Q: The target is the YqaJ viral recombinase domain-containing protein from Amycolatopsis mediterranei.

Target sequence: MLGINATLADIEWDEDRTPQAEAAWERLGSHLGFTSTRPEKLYGKGPDNLWALAGDRHAVVEMKTGCTTDMIAKKDVDQLGGSVRWDQDNHPGITSIPGITSIPIMVHPSRIVNHQGTPVPGMRVITAAKLDELKTAVRSFAVALADGQGRWYDEQGVSVQLTQARLTAGKFLNAFTEVNLVES

Starting minibinder: MSREEFERRREEALDKLMALVFDFKREPEKALETLEKIEEVLKEYKEVLSKKFIREMRWLIEQYAKAYKKGNEKAMKAVYRSFIQHIQLFRDS

Folding the sequences together gives this model.
């Protein structure tokens, strides 16, 4: 359990702890075997978090864990759009198809975009319910690793446990993100 | 249904859905007809598609129809991309 529980505890819906949530999201990506960075913190530009997934996919993440609103504001959608453009500008050989290889993800209590906002193409949302499901899956993965033949599986064994928890690059987005809605 | 037949029908459904999504670009004037055909595939292949996948596809159908009726090209482009992505993510799952 090398800090996984502490990492998950830091990802919470609290406006006073958004830097801690962003740092924990970065650590979570590393725990799952992704290349995980915080471009906004590092460069003053780009997304809160960037995960490089297998298959040349980027998860471009804006974290709105300080929001309590029942809709995604236009400014937040626009910020996410800007972060995708940053990803494309800085990784042109990988992120040539917005929404397909540079996948916009917002961590937000609601999946409903305010009628004044236009969703970023291919946008997905991690809502409170999906975040809870993700945390449960990560805890199950951590328990499975602790119960194995010592603290280190070989690469194949870790991949099997990630697959069973749906935490692989191929399964993660389908399992733990949702398509957004737009306010009618 | 055998596991092999389940996987075959699932792949068949996803291939049909992707072909219909590309028709939005090829025949944009028939968008409402294409949306109806997408719904028909969801109904026909319900047993091999997840409840979550079908629900989210129906959300995309609604959003595309709304954008089309308003002539909102930017919104149509966004939903078009979401259709492609959604089908691809489900295939990978």
């Amino acid at each position: 359990m090398l800090g996984i529980n502490a990492t998950l505890a830091d990802i919470e819906w609290d406006e006073d702890r958004t830097p801690q949530a962003e740092a924990a999201w970065e650590r979570l990506g590393s725990h799952l075997g992704f290349t995980s960075t915080r471009p906004e913190k590092l460069y003053g530009k780009g997304p809160d978090n960037l995960w490089a997934l297998a298959g040349d996919r980027h998860a471009v993440v804006e974290m709105k864990t300080g929001c309590t609103t029942d809709m995604i504001a236009k400014k937040d959608v626009d910020q996410l759009g800007g972060s995708v453009r940053w990803d494309q500008d800085n990784h042109p050989g990988i992120t040539s198809i917005p929404g397909i290889t540079s996948i916009p993800i917002m961590v937000h209590p609601s999946r409903i975009v305010n009628h004044q906002g236009t969703p970023v193409p291919g946008m997905r949302v991690i809502t409170a319910a999906k975040l809870d499901e993700l945390k449960t899956a990560v805890r199950s993965f951590a328990v499975a690793l602790a119960d194995g033949q010592g603290r280190w599986y070989d690469e194949q064994g870790v991949s099997v446990q990630l697959t069973q928890a749906r935490l692989t690059a191929g399964k993660f987005l389908n399992a733990f993100t949702e398509v957004n809605l737009v306010e009618s | 249904m055998s596991r092999e037949e389940f996987e075959r029908r699932r792949e068949e459904a996803l291939d049909k859905l992707m072909a219909l999504v590309f028709d939005f670009k090829r025949e944009p004037e028939k968008a409402l007809e294409t949306l109806e055909k997408i719904e028909e595939v969801l109904k026909e292949y319900k047993e091999v598609l997840s409840k979550k996948f079908i629900r989210e596809m129906r959300w995309l159908i609604e959003q595309y129809a709304k954008a089309y009726k308003k002539g909102n090209e930017k919104a149509m482009k966004a939903v078009y991309r979401s259709f492609i992505q959604h089908i691809q993510l489900f295939r990978d799952s």

A: All structures and binding changes here are computed, not measured, and reflect how favorable each variant's predicted interface looks.

Q: How does A to L at binder position 75 affect recognition of the target?

A: Predicted recognition improves greatly. A75, in helix 4, has no steady partner, whereas leucine rests against the target's loop residues P119 and V182. The binder's Q63 also gains a hydrogen bond to the backbone of target V182. The larger nonpolar side chain probably fills space that alanine leaves empty. This design becomes the incumbent, the best so far and the base for further substitutions.

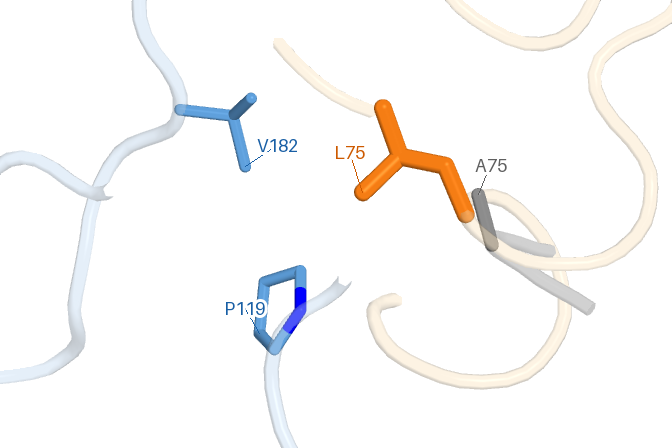
A to L at position 75 near target P119 and V182, with the old side chain gray, the new one orange and target residues blue. Here and below, any dashes link polar atoms that lie close in one sampled model; the description keeps to bonds found in a majority of the models.

Q: Does Q to R at position 63, with K to S at position 66, disrupt association?

A: Yes, modelled association is badly disrupted. In helix 3, arginine bonds to the target backbone at N180 instead of V182, and serine gives up lysine's faint contact with target S184. Either change could be responsible, and neither is kept.

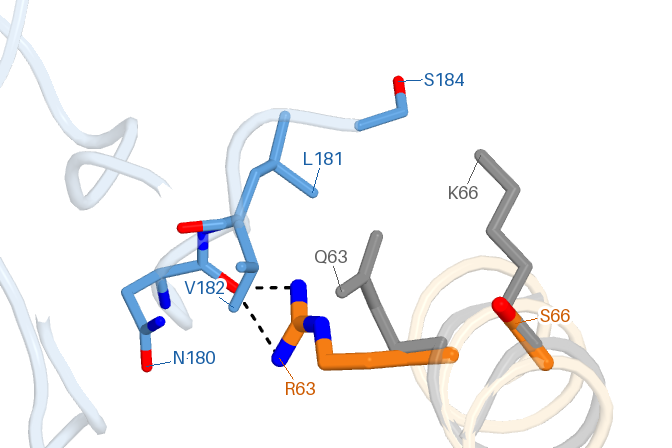
Q to R at position 63 and K to S at position 66, with target N180, V182 and S184.

Q: Does L to I at position 89 improve binding, or is it a liability?

A: It improves predicted binding. Isoleucine keeps leucine's contacts with target R124 and L173 and adds N174, while the binder's E56 gains a hydrogen bond to the backbone of target V179. Branching closer to the backbone may fit this patch better. The incumbent now carries L75 and I89.

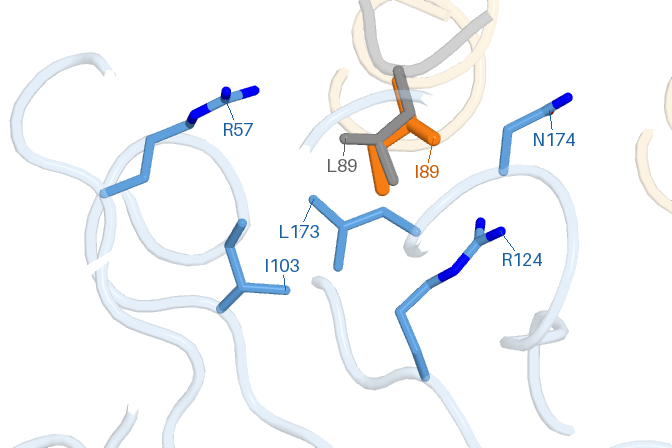
L to I at position 89, with target R124, L173 and N174.

Q: If built, would a design with I to F at position 84 beat the incumbent?

A: Probably not; they are predicted to be even. Isoleucine in helix 4 only grazes target I100, and phenylalanine lies more fully against it. The added nonpolar contact brings no evident benefit, so the binder keeps I84.

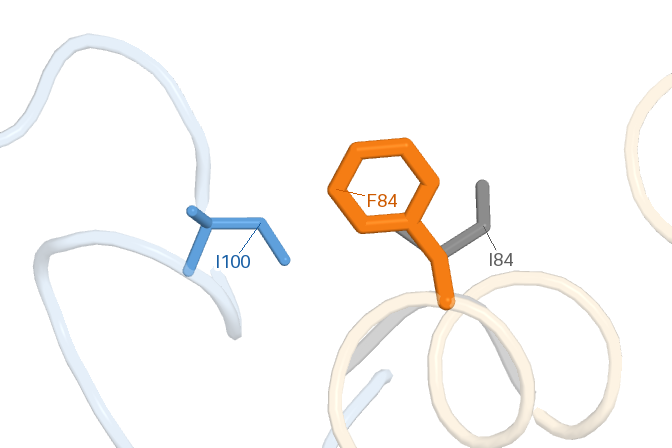
I to F at position 84, with target I100.

Q: How should W to K at position 59 rank against the incumbent?

A: Far below it in predicted binding. Tryptophan in helix 3 lies against target R111, V179 and L181, while the lysine design cannot be placed reliably on the target. Losing the broad ring while bringing a positive charge near R111 is a plausible cause. W59 stays.

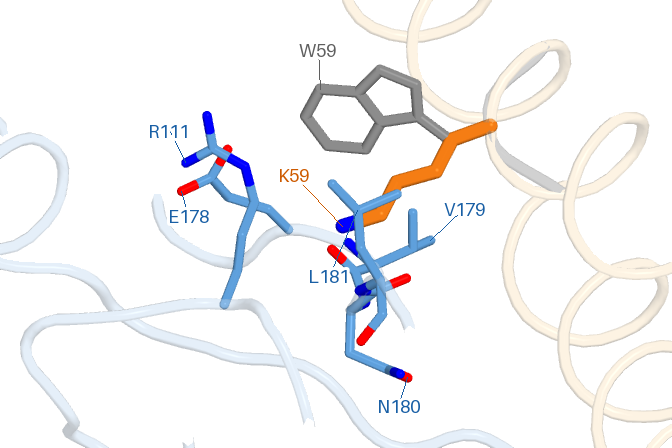
W to K at position 59, overlaid on the earlier design's pose, with target R111, V179 and L181.

Q: Claim: the design with F to L at position 90 and the incumbent bind about equally. True or false?

A: True, according to the predictions. Both side chains merely brush target N174, suggesting a peripheral position. The binder's Q63 loses its hydrogen bond to target V182 at no apparent cost. The incumbent is unchanged.

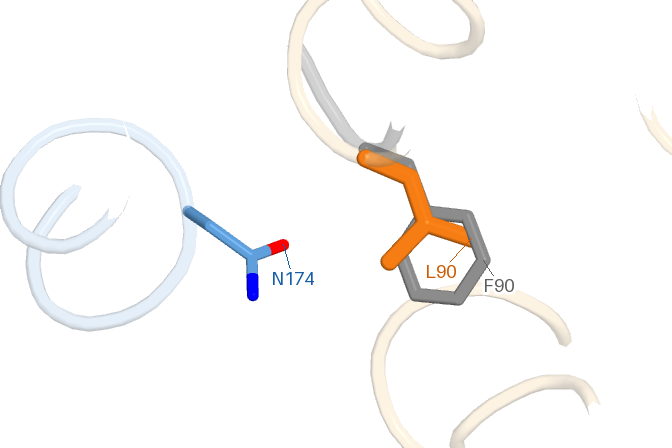
F to L at position 90, with target N174.

Q: Can you explain what Q to D at position 85, with H to Q at position 86, does to recognition?

A: Predicted recognition looks essentially the same. Q85, in helix 4, contacts target G99, G122 and R124, hydrogen bonding to R124 and the G122 backbone. The shorter aspartate scarcely reaches G122. At position 86, glutamine keeps histidine's bond to target R124 but loses contact with V179. Elsewhere, binder R81 gains contact with target G122, and binder E56 loses its bond to target V179. The contacts do not explain why these losses cost so little. Neither substitution is kept.

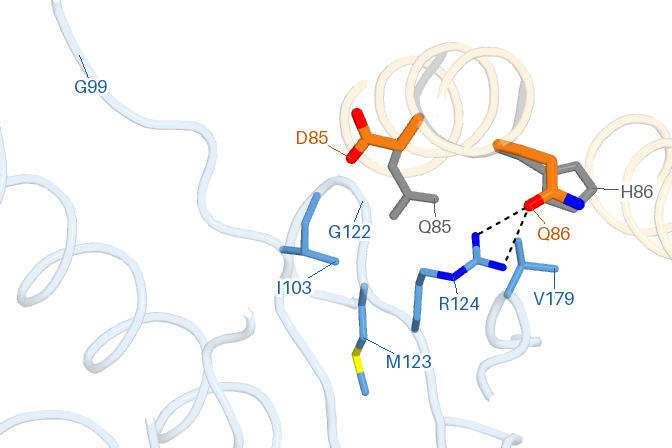
Q to D at position 85 and H to Q at position 86, with target G99, G122, R124 and V179.

Q: Does E to D at position 56 disrupt association with the target?

A: Yes, computed association weakens. Glutamate in helix 3 touches target E178 and V179 and bonds to the V179 backbone. Aspartate retains only the V179 packing, yet its negative charge remains near E178. Shorter reach is the likely problem, since the previous design loses the same hydrogen bond without a net penalty. E56 stays.

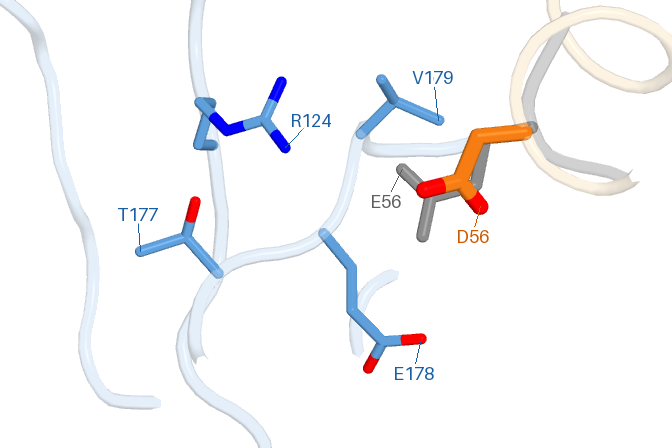
E to D at position 56, with target E178 and V179.

Q: Is Q to Y at position 63, with S to T at position 93, an improvement or a liability?

A: It is a large predicted liability. Tyrosine keeps glutamine's packing and backbone bond with target V182 and adds L181. Threonine, at the binder's tail, touches target N174 as serine does. However, binder E56 loses its packing against target E178, and binder W59 against target V179. The bulky ring may shift helix 3, though its effect cannot be separated from threonine's. The incumbent stands.

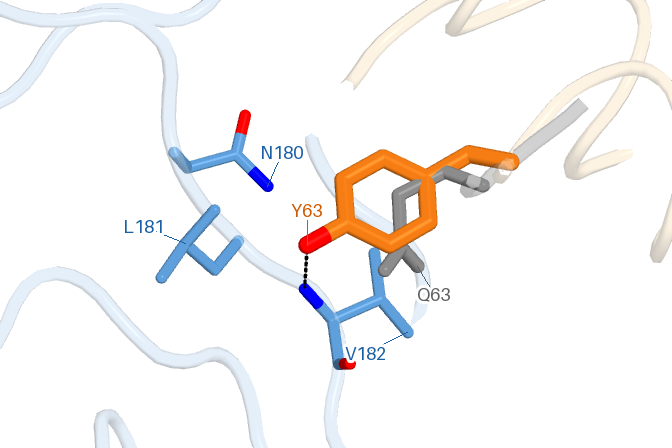
Q to Y at position 63, with target N180, L181 and V182.

Q: Assuming a design with Q to R at position 85 were built, would it beat the incumbent?

A: Probably not; it is expected to fall far short. Glutamine fits against target G99, G122 and R124, but with arginine no dependable bound arrangement emerges. A longer, positive side chain may crowd this loop and repel R124. Q85 stays.

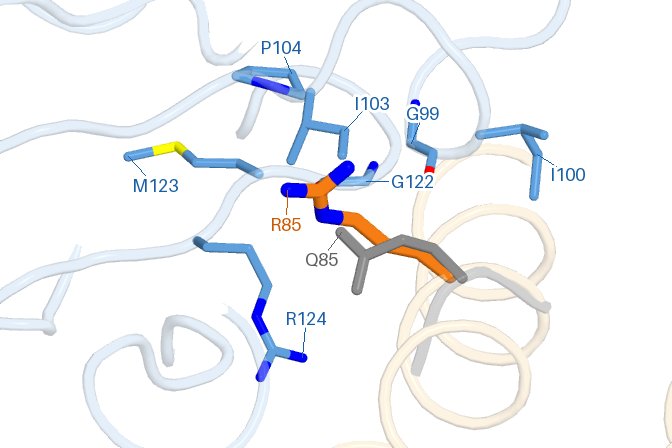
Q to R at position 85, overlaid on the earlier design's pose, with target G99, G122 and R124.

Q: Where does K to N at position 66, with Q to K at position 85, rank?

A: Far below the incumbent in modelled binding. K66 only skims target V182, E183 and S184, whereas Q85 bonds to target G122 and R124. The new design's placement is too uncertain to assign contacts. Positive charge at 85 is again a suspect, but position 66 changes too. Both substitutions are dropped.

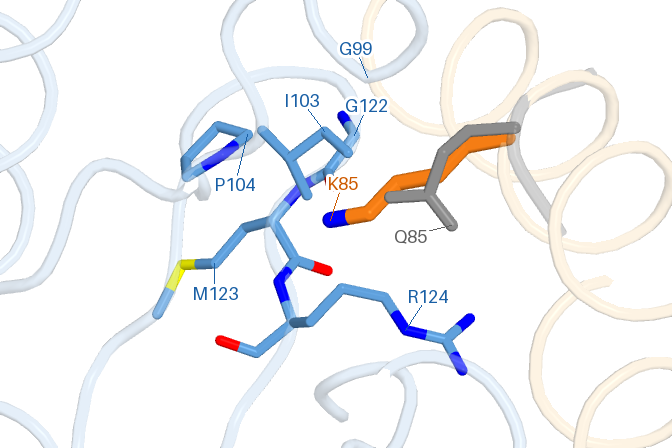
Q to K at position 85, overlaid on the earlier design's pose, with target G99, G122 and R124.

Q: Claim: W to E at position 59, with R to G at position 81, leaves binding about equal. True or false?

A: False; this design is predicted to bind better. Glutamate forms a salt bridge with target R111 and still touches L181, though no longer V179. Glycine, in helix 4, trades arginine's packing against target P121 for light contact with P121 and G122. Binder A78 and Q85 gain contacts with target P119 and I103 respectively, while binder K74 leaves target T118. Charge pairing at 59 would fit lysine's poor showing there, but neither substitution is tested alone. Both join the incumbent.

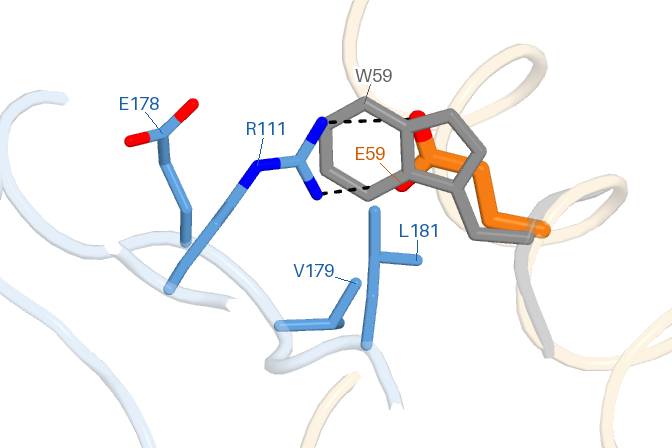
W to E at position 59, with target R111, V179 and L181.

Q: What happens to recognition with K to M at position 52 and D to R at position 92?

A: Predicted recognition suffers severely. K52, in helix 3, bonds to the target backbone at N174 and T177 despite the nearby positive R124, and binder D92 forms a salt bridge with target R57. The new design has no trustworthy placement. Methionine cannot make lysine's bonds, and arginine could repel R57, so either may be to blame. The incumbent stands.

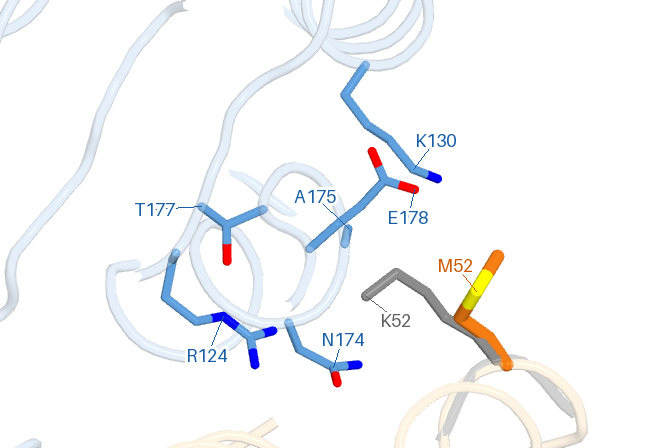
K to M at position 52, overlaid on the earlier design's pose, with target R124, N174 and T177.

Q: Does H to L at position 86 disrupt association?

A: No, modelled association is about the same. Histidine bonds to target R124 and rests on V179, while leucine hardly reaches either. Binder E56 leaves target E178 and forms a salt bridge with R124, which may compensate, and binder K66 loses a hydrogen bond to target S184. H86 stays.

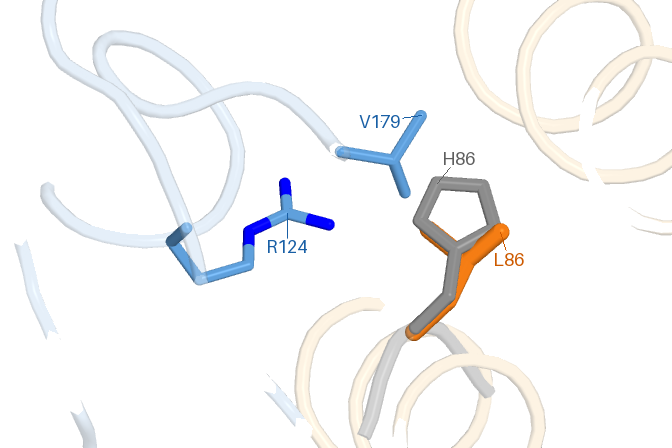
H to L at position 86, with target R124 and V179.

Q: Does Q to K at position 85, with I to W at position 89, help binding or hurt it?

A: It hurts predicted binding greatly. Lysine touches target P121 and G122 but loses glutamine's bond to the G122 backbone and its contacts with I103 and R124. Tryptophan lies against target I103, G122 and R124, abandoning L173 and N174. Binder K52 loses its bond to target N174 and nears the positive K130, although binder E56 pairs with target R124. Charge at 85 and bulk at 89 may both contribute. Neither is kept.

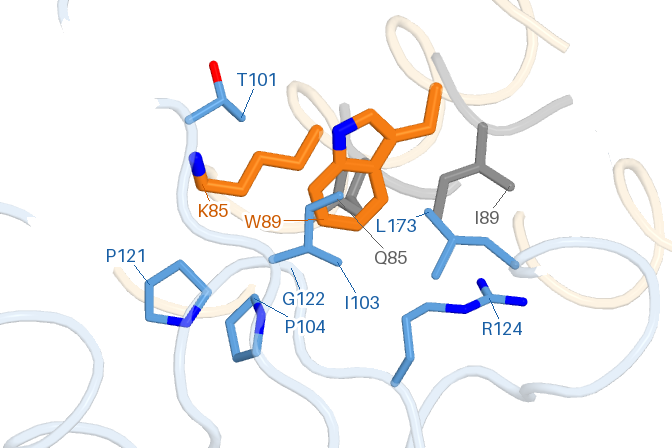
I to W at position 89 and Q to K at position 85, with target I103, P121, G122 and R124.

Q: Which design is best overall?

A: The one with A to L at position 75, L to I at position 89, W to E at position 59 and R to G at position 81. It is predicted to bind far better than the start, with a confidently modelled interface.

Its sequence: MSREEFERRREEALDKLMALVFDFKREPEKALETLEKIEEVLKEYKEVLSKKFIREMRELIEQYAKAYKKGNEKLMKAVYGSFIQHIQIFRDS

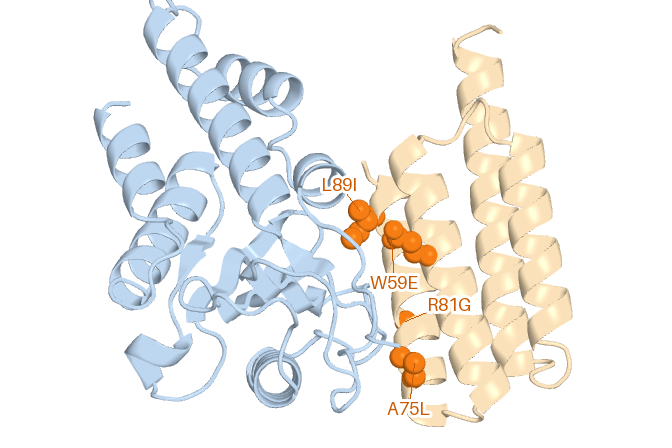
The whole final complex, with the target pale blue, the binder pale orange and side chains that differ from the start as orange spheres.

Q: What does this target want from a binder?

A: The predictions favor an interface carried by helices 3 and 4. The clearest preferences are nonpolar: leucine at 75 against target P119 and V182, and isoleucine at 89 against target R124, L173 and N174. Glutamate suits position 56 better than aspartate, probably for its reach. Glutamate at 59, facing target R111, is favored in combination with glycine at 81.

The best design also keeps K52, Q63 and Q85 bonding to the target backbone, and D92 paired with target R57, though their individual contributions are less certain. Binder positions 84, 86 and 90 tolerate the substitutions tried without gaining from them.

The predictions disfavor lysine at 59 and a positive side chain at 85, both near target arginines. Paired substitutions also caution against bulky residues at 63 or 89, and against replacing K52 and D92 together.